The target is a DksA C4-type domain-containing protein from unclassified Parcubacteria.

Target sequence: MELSIVTEILGLLQRGQVEQALGHVSMAVSGLALAGPTRHEIAATARGRCQLGSFGTCDDCGKSISTSRLAKTNLAARFCTLCSKQK

Starting nanobody, numbered sequentially: QVQLVESGGRLVQTGGSLRLSCAASGDTSSIRNMGWFRQAPGKEREFVAAIRISEGMTYYADSVAGRFTISRDNAKNTVALQMNSLKPEDTAIYYCAANARTSSGRNKIYWGQGTQVTVSS

Predicted starting complex, target first:
């Protein structure tokens, strides 16, 4: 997906606008060329991470996941590039 | 490229109904889903509803579920938002949005100009 989608979501979360960020995640993921169950799982995971404050943060090291990596993985990335290579 | 034009926003009374329409033009075959966002004064733009173009699957914000219905006319490349049981809290500029695949194979969100909805007490 385009980087502008990711930067909008991250900007909303940085400003504390969690509900608005959830809406942008839903809009972005529902348009993906993926099977319905896969889209729903991606959206649920990304929305849940927004609510917990962990969206865009690496599950292993806690550092920021790049906007490029979030865009390439359709918001599904859970690990930064370095930690992803150790998997 | 995709262009979006909203219509139908006006002043209505609390408890009233209103139907918004959005017409898409340009590269309409690239559109994967369309939807509506709204922005009240002093607030961030919030999601309202979306519909997938191919199978018609719908998504709603909790605040509008059961009151608003999104629909699509595939032949006209339009979407509509039927708004029932309107409340003053629904007062906002309503923006049409389209999620479309670009020539690079990436999805991009395109925005309309907005249409004003005002719900009076």
């Amino acid at each position: 997906m385009e980087l502008s989608i990711v930067t909008e979501i991250l900007g909303l979360l940085q400003r504390g606008q969690v509900e608005q960020a959830l809406g942008h995640v839903s809009m972005a993921v529902s348009g993906l060329a993926l099977a319905g169950p896969t889209r729903h799982e991606i959206a649920a995971t990304a929305r849940g991470r927004c609510q917990l404050g962990s969206f865009g943060t690496c599950d292993d090291c806690g550092k920021s996941i790049s906007t490029s990596r979030l865009a390439k993985t359709n918001l599904a990335a859970r690990f930064c590039t370095l930690c992803s290579k150790q998997k | 490229q995709v262009q979006l034009v909203e219509s139908g926003g006006r002043l209505v009374q609390t408890g009233g109904s209103l139907r918004l329409s959005c017409a898409a033009s340009g590269d309409t075959s690239s559109i994967r889903n369309m939807g509506w966002f709204r922005q009240a004064p002093g607030k961030e733009r919030e999601f309202v509803a979306a519909i997938r173009i191919s199978e018609g699957m719908t998504y709603y914000a909790d605040s509008v579920a059961g009151r608003f219905t999104i629909s699509r006319d595939n032949a006209k490349n339009t979407v509509a938002l039927q708004m029932n049981s309107l409340k003053p809290e629904d007062t906002a500029i309503y923006y049409c949005a389209a999620n479309a695949r670009t020539s690079s194979g990436r999805n991009k969100i395109y925005w309309g100009q907005g249409t004003q909805v005002t719900v009076s007490s």

Every structure and binding effect described here is computed, and none has been measured.

## Mutant 1

Problem: Does N107K weaken the interaction between the binder and the target?

Solution: Yes, it is predicted to weaken it greatly. In CDR3, N107 rests against target M1 and hydrogen-bonds to the backbones of E2 and G31. With lysine, no reliable pose emerges. The long, charged side chain probably cannot reproduce asparagine's short bond to G31. The starting design remains the baseline.

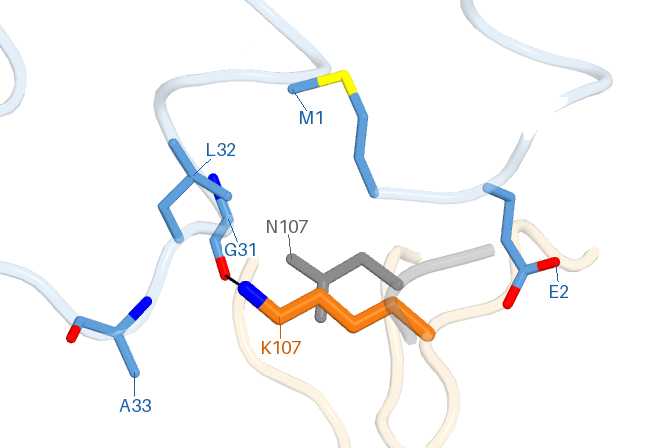
N107K near target M1, E2 and G31, with the old side chain gray, the new one orange and target residues blue. Here and below, any dashes link polar atoms that lie close in one sampled model; the text goes by what most predictions agree on, which may be fewer bonds.

## Mutant 2

Problem: Are N33W, R52W and N107S likely to make the binder stickier?

Solution: No, it is predicted to be far less sticky. N33 in CDR1 hydrogen-bonds to target S30 and the M27 backbone, and R52 in CDR2 to the backbones of S30 and L32. Two tryptophans may crowd this patch, but N107 changes too, and the uncertain pose singles out no cause.

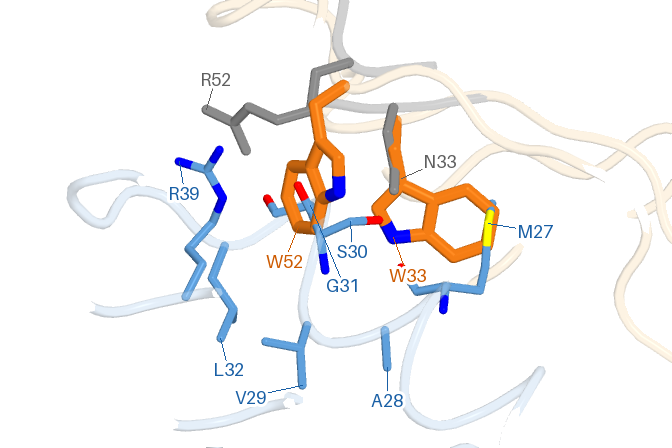
R52W and N33W, overlaid on the baseline pose, near target M27, S30 and R39.

## Mutant 3

Problem: Which direction does binding move with N33Y, R52L and A97L?

Solution: Sharply downward in the prediction, with no dependable pose. Leucine cannot supply R52's hydrogen bonds, and tyrosine is much bulkier than N33. A97 in CDR3 only grazes target M27, so the value of enlarging it is unclear.

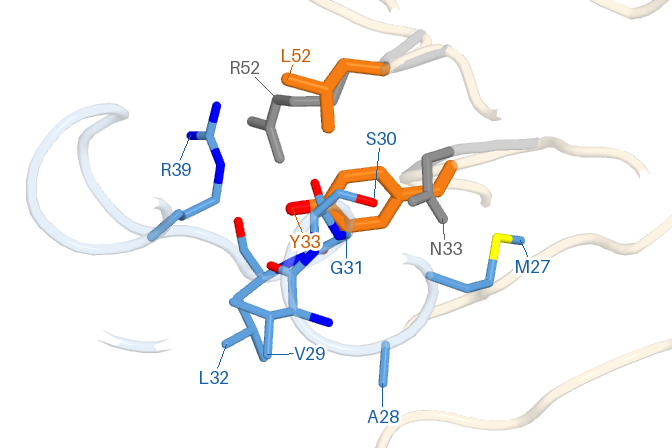
N33Y and R52L, overlaid on the baseline pose, near target M27, S30 and L32.

## Mutant 4

Problem: Suppose M57Q, N99S and N107T were present. Would the binder be poorer?

Solution: Yes, it is predicted to be poorer, and its placement is uncertain. M57 in CDR2 lies against target H40, while N99 in CDR3 hydrogen-bonds to the backbones of M27 and A28. Serine and threonine are polar but may fall short of where the asparagines reach.

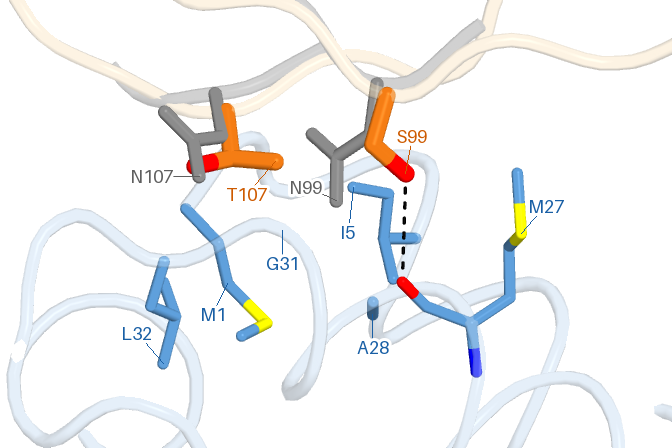
N107T and N99S near target M1, M27, A28 and G31.

## Mutant 5

Problem: Do R52L, Y59I and N99H make this binder stickier?

Solution: No, the model makes it much less sticky and cannot place it reliably. Y59 in CDR2 leans on target S30, and R52 and N99 bond to the backbone nearby. Together the changes plausibly undo the hold on this stretch.

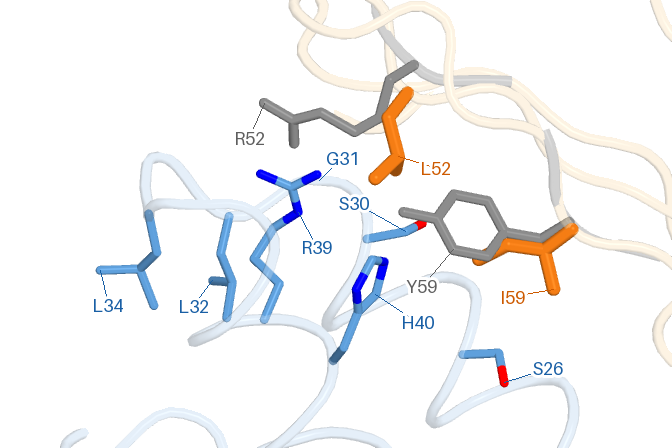
R52L and Y59I, overlaid on the baseline pose, near target S30, L32 and R39.

## Mutant 6

Problem: Does R106K weaken or strengthen the binder's grip?

Solution: It strengthens the predicted grip. This CDR3 residue touches target M1 and E2 both before and after, and stays positive, so the contacts do not explain the gain. R106K joins the baseline.

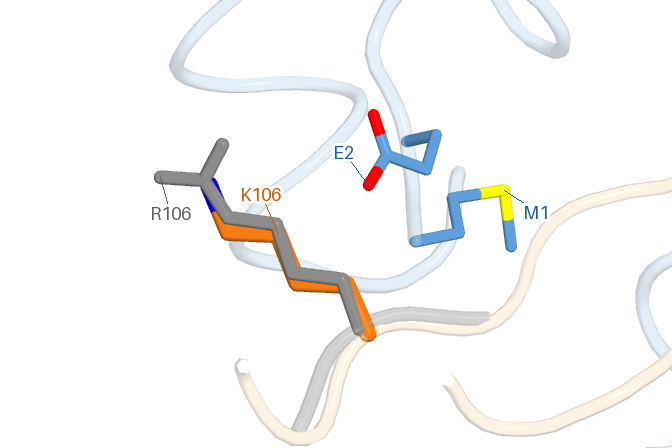
R106K beside target M1 and E2.

## Mutant 7

Problem: Do R32S, T102V and N107F weaken the interaction?

Solution: Yes, severely in the prediction, leaving no clear pose. R32 in CDR1 sits against target G31, and T102 in CDR3 just brushes E2. Phenylalanine cannot make N107's side-chain hydrogen bond, which is one possible cause among the three changes.

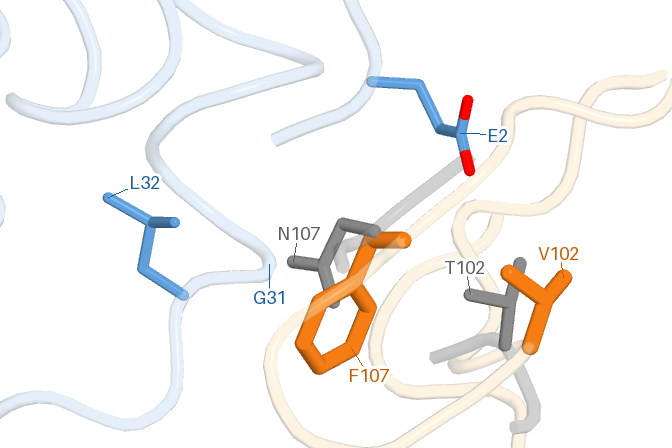
N107F and T102V, overlaid on the baseline pose, near target E2, G31 and L32.

## Mutant 8

Problem: Is I109D likely to make the binder stickier?

Solution: No, it is expected to be far less sticky. I109 in CDR3 makes a hydrophobic contact with helical target residue I5. Aspartate gives no settled pose, probably because burying a charge against a nonpolar surface is costly.

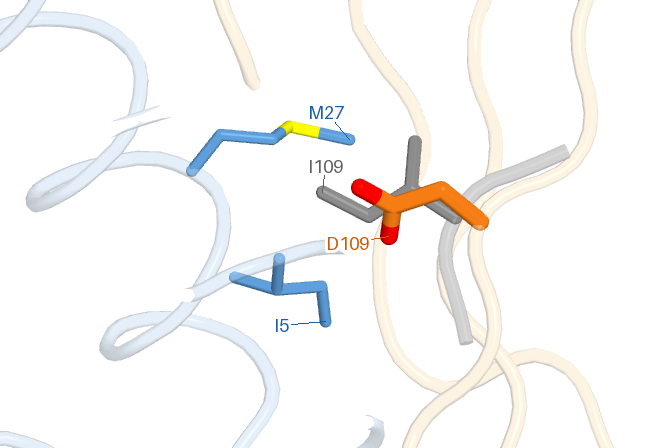
I109D, overlaid on the baseline pose, near target I5 and M27.

## Mutant 9

Problem: Which direction does binding move with N33V, R52D and I109W?

Solution: Predicted binding falls steeply, and the pose is unresolved. Valine lacks N33's polar group, aspartate lacks R52's reach, and tryptophan may be too large beside target I5. Any of these could contribute.

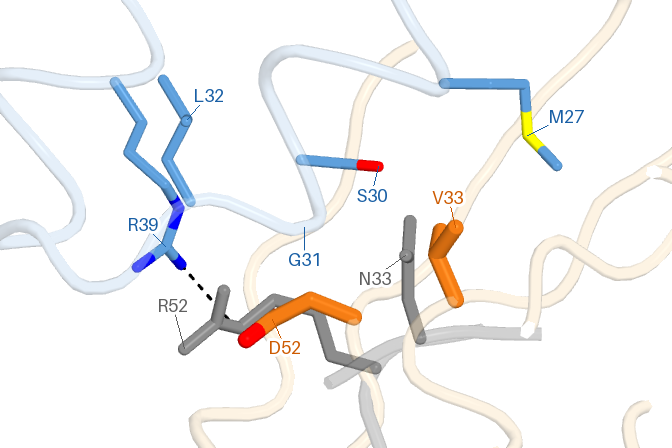
R52D and N33V near target M27, S30, L32 and R39.

## Mutant 10

Problem: Suppose R52E were present. Would the binder be poorer?

Solution: Yes, it is modelled as poorer. R52 sits close to the like-charged target R39, and glutamate turns that pairing into a salt bridge. Binder Y59 also gains a hydrogen bond to H40, and N99 a contact with G31. However, the bonds to the S30 and L32 backbones disappear, and they seem to matter more.

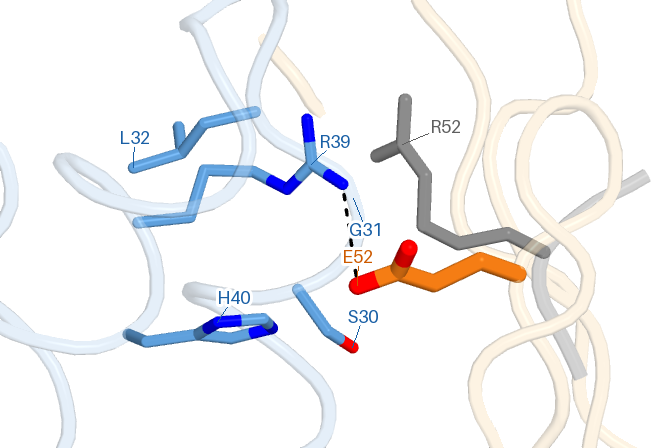
R52E near target S30, L32 and R39.

## Mutant 11

Problem: Do R52I, E55G and N99L make this binder stickier?

Solution: No, it is computed to be much less sticky, without a trustworthy pose. E55 in CDR2 forms a salt bridge with target R39, which glycine cannot do. The nonpolar replacements for R52 and N99 likewise offer the target backbone no side-chain hydrogen bonds.

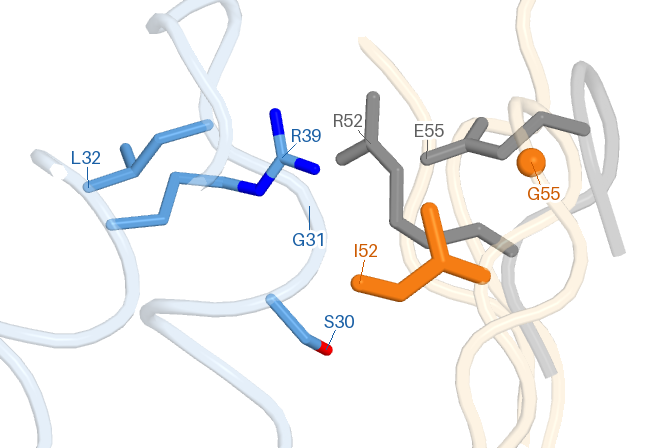
R52I and E55G near target S30, L32 and R39.

## Mutant 12

Problem: Does I109T weaken or strengthen the grip?

Solution: It greatly weakens the predicted grip, and the pose becomes uncertain. Threonine keeps isoleucine's branching but is smaller and polar. Together with I109D, this suggests that target I5 needs a hydrophobic partner.

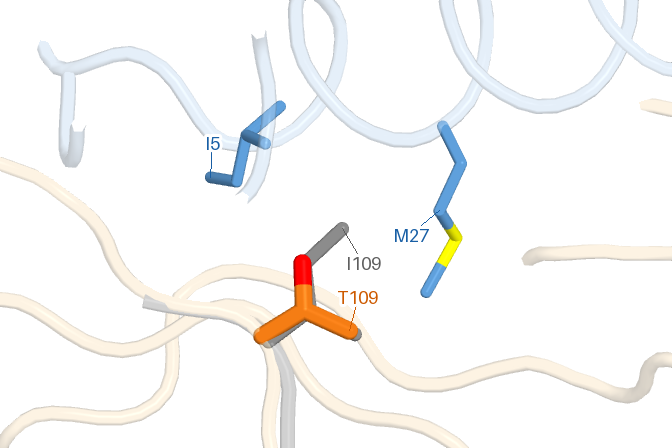
I109T near target I5 and M27.

## Mutant 13

Problem: Does N33H weaken the interaction?

Solution: Yes, the predicted loss is large. N33 nestles against target M27 and G31 while bonding to S30. Histidine can also hydrogen-bond, yet yields no reliable pose, so its ring may simply not fit.

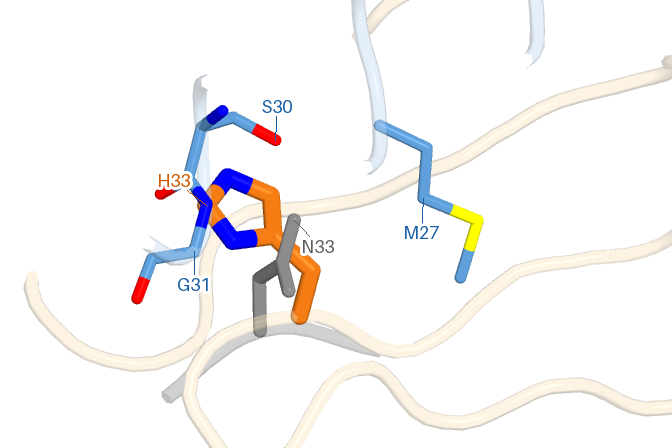
N33H near target M27, S30 and G31.

## Mutant 14

Problem: Is E55R likely to make the binder stickier?

Solution: No, it is predicted to be far less sticky, with no firm placement. Arginine replaces the salt-bridge partner of target R39 with a positive charge. With binder R52 already nearby, repulsion is a likely reason.

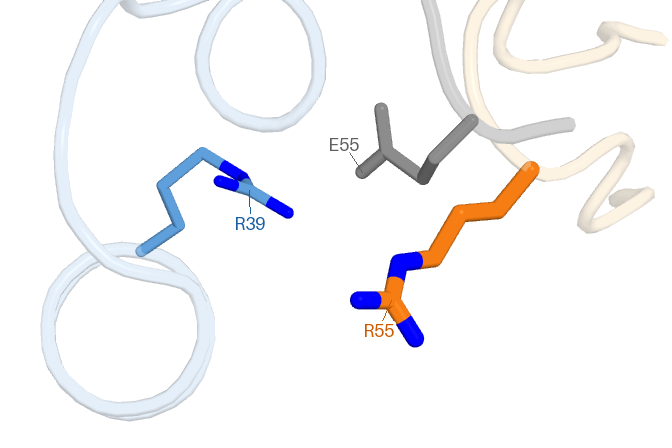
E55R beside target R39.

## Mutant 15

Problem: Which direction does binding move with N33S, A50M and E55Y?

Solution: Predicted binding stays about flat. S33 keeps the bond to target S30 but gives up M27 and G31. M50 in CDR2 presses on M27 and S30, where alanine only skimmed M27, and N99 gains contact with G31. Meanwhile the salt bridge to R39 goes, as do R52's bond to L32 and Y59's contact with S30. Gains and losses appear to cancel, and the baseline stays.

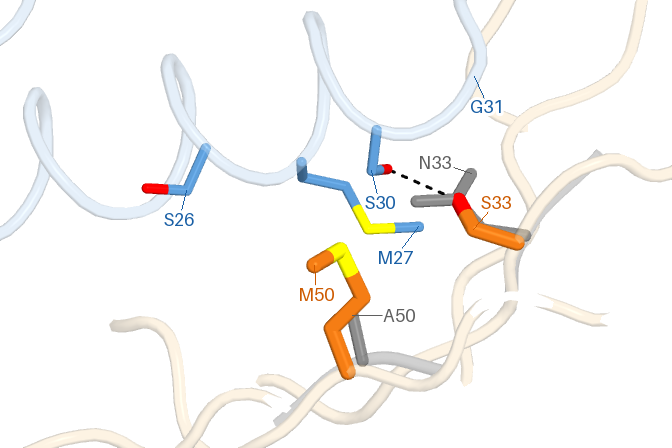
N33S and A50M near target M27, S30 and G31.

## Mutant 16

Problem: Suppose N99F were present. Would the binder be poorer?

Solution: Yes, much poorer by prediction, with no convincing pose. The phenyl ring cannot replace N99's hydrogen bonds to the backbones of target M27 and A28, and it may also crowd the helix.

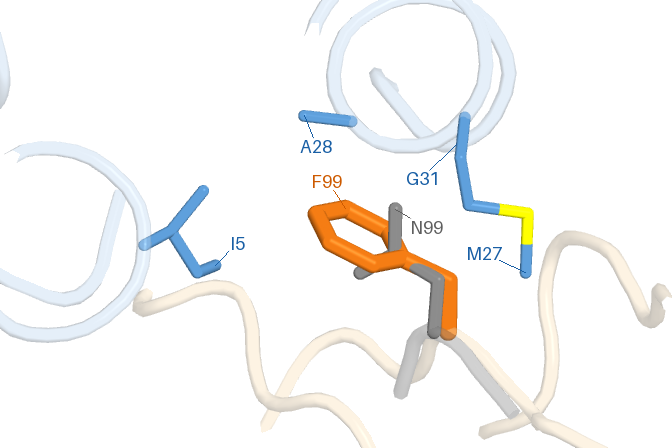
N99F near target M27, A28 and G31.

## Mutant 17

Problem: Do N33S, T102N and K106L make this binder stickier?

Solution: Yes, it is predicted to be far stickier. S33 again bonds to target S30, N102 hydrogen-bonds to E2 where threonine hardly reached, and L106 keeps the contacts with M1 and E2. Binder N99 picks up G31, and N107 regains M1. The new bond and a nonpolar neighbor for M1 may both help, but no change is tested alone. All three join the baseline.

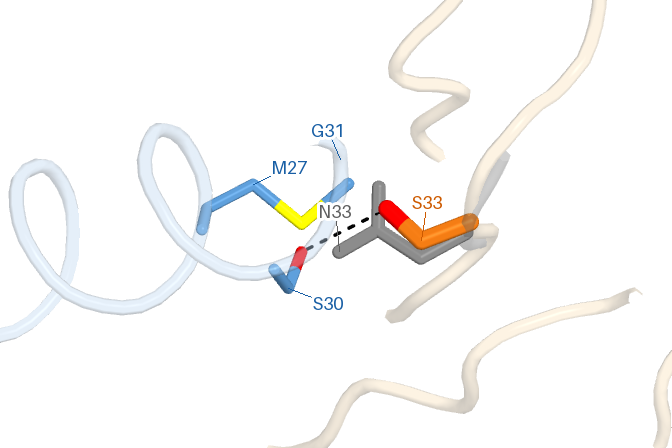
N33S near target M27, S30 and G31.

## Mutant 18

Problem: Do R52G, Y59P and N107Y weaken or strengthen the grip?

Solution: They sharply weaken the predicted grip and leave the pose in doubt. Glycine removes the side chain that bonds to target S30 and L32, proline removes the ring against S30, and tyrosine may crowd N107's place by G31. The baseline stands.

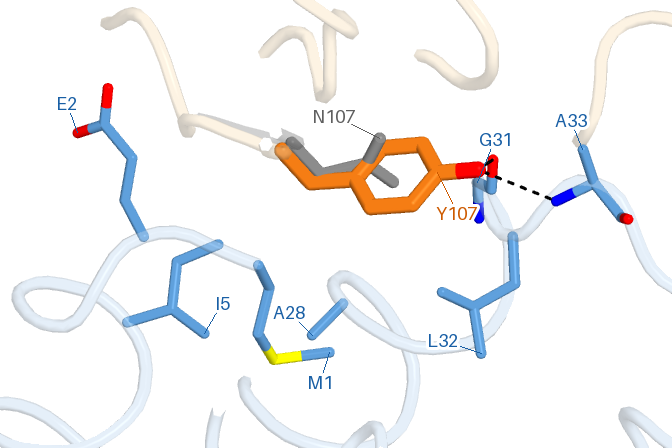
N107Y near target M1, E2 and G31.

## What the target wants

The best design is mutant 17, which carries N33S, T102N and R106L relative to the start. It has a confidently modelled interface and far better predicted binding.

Final sequence: QVQLVESGGRLVQTGGSLRLSCAASGDTSSIRSMGWFRQAPGKEREFVAAIRISEGMTYYADSVAGRFTISRDNAKNTVALQMNSLKPEDTAIYYCAANARNSSGLNKIYWGQGTQVTVSS

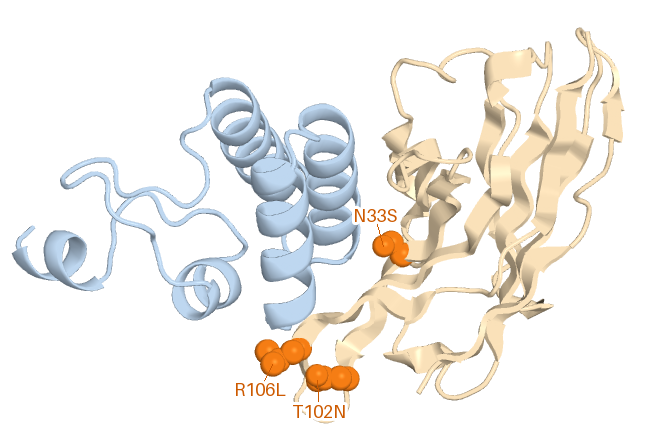
The final complex, with the target pale blue, the binder pale orange and side chains that differ from the start as orange spheres.

The predictions favor hydrogen bonds to the target backbone from M27 to L32, supplied by binder R52, N99 and N107. They also favor a small polar residue at binder position 33 and isoleucine at 109, against target I5.

Near target M1 and E2, the preferred pair is N102 with L106, supported only in combination with S33. Glutamate at 55 suits target R39, although tyrosine is tolerated alongside other changes. Framework residues F37, F47 and W111 cover the target helix around G23, H24 and M27, and E44 pairs with R15, but none of these is varied.

The predictions argue against rings at binder positions 33 and 99, lysine at 107, polar residues at 109 and a positive charge at 55. They also disfavor trading R52's backbone bonds for a salt bridge.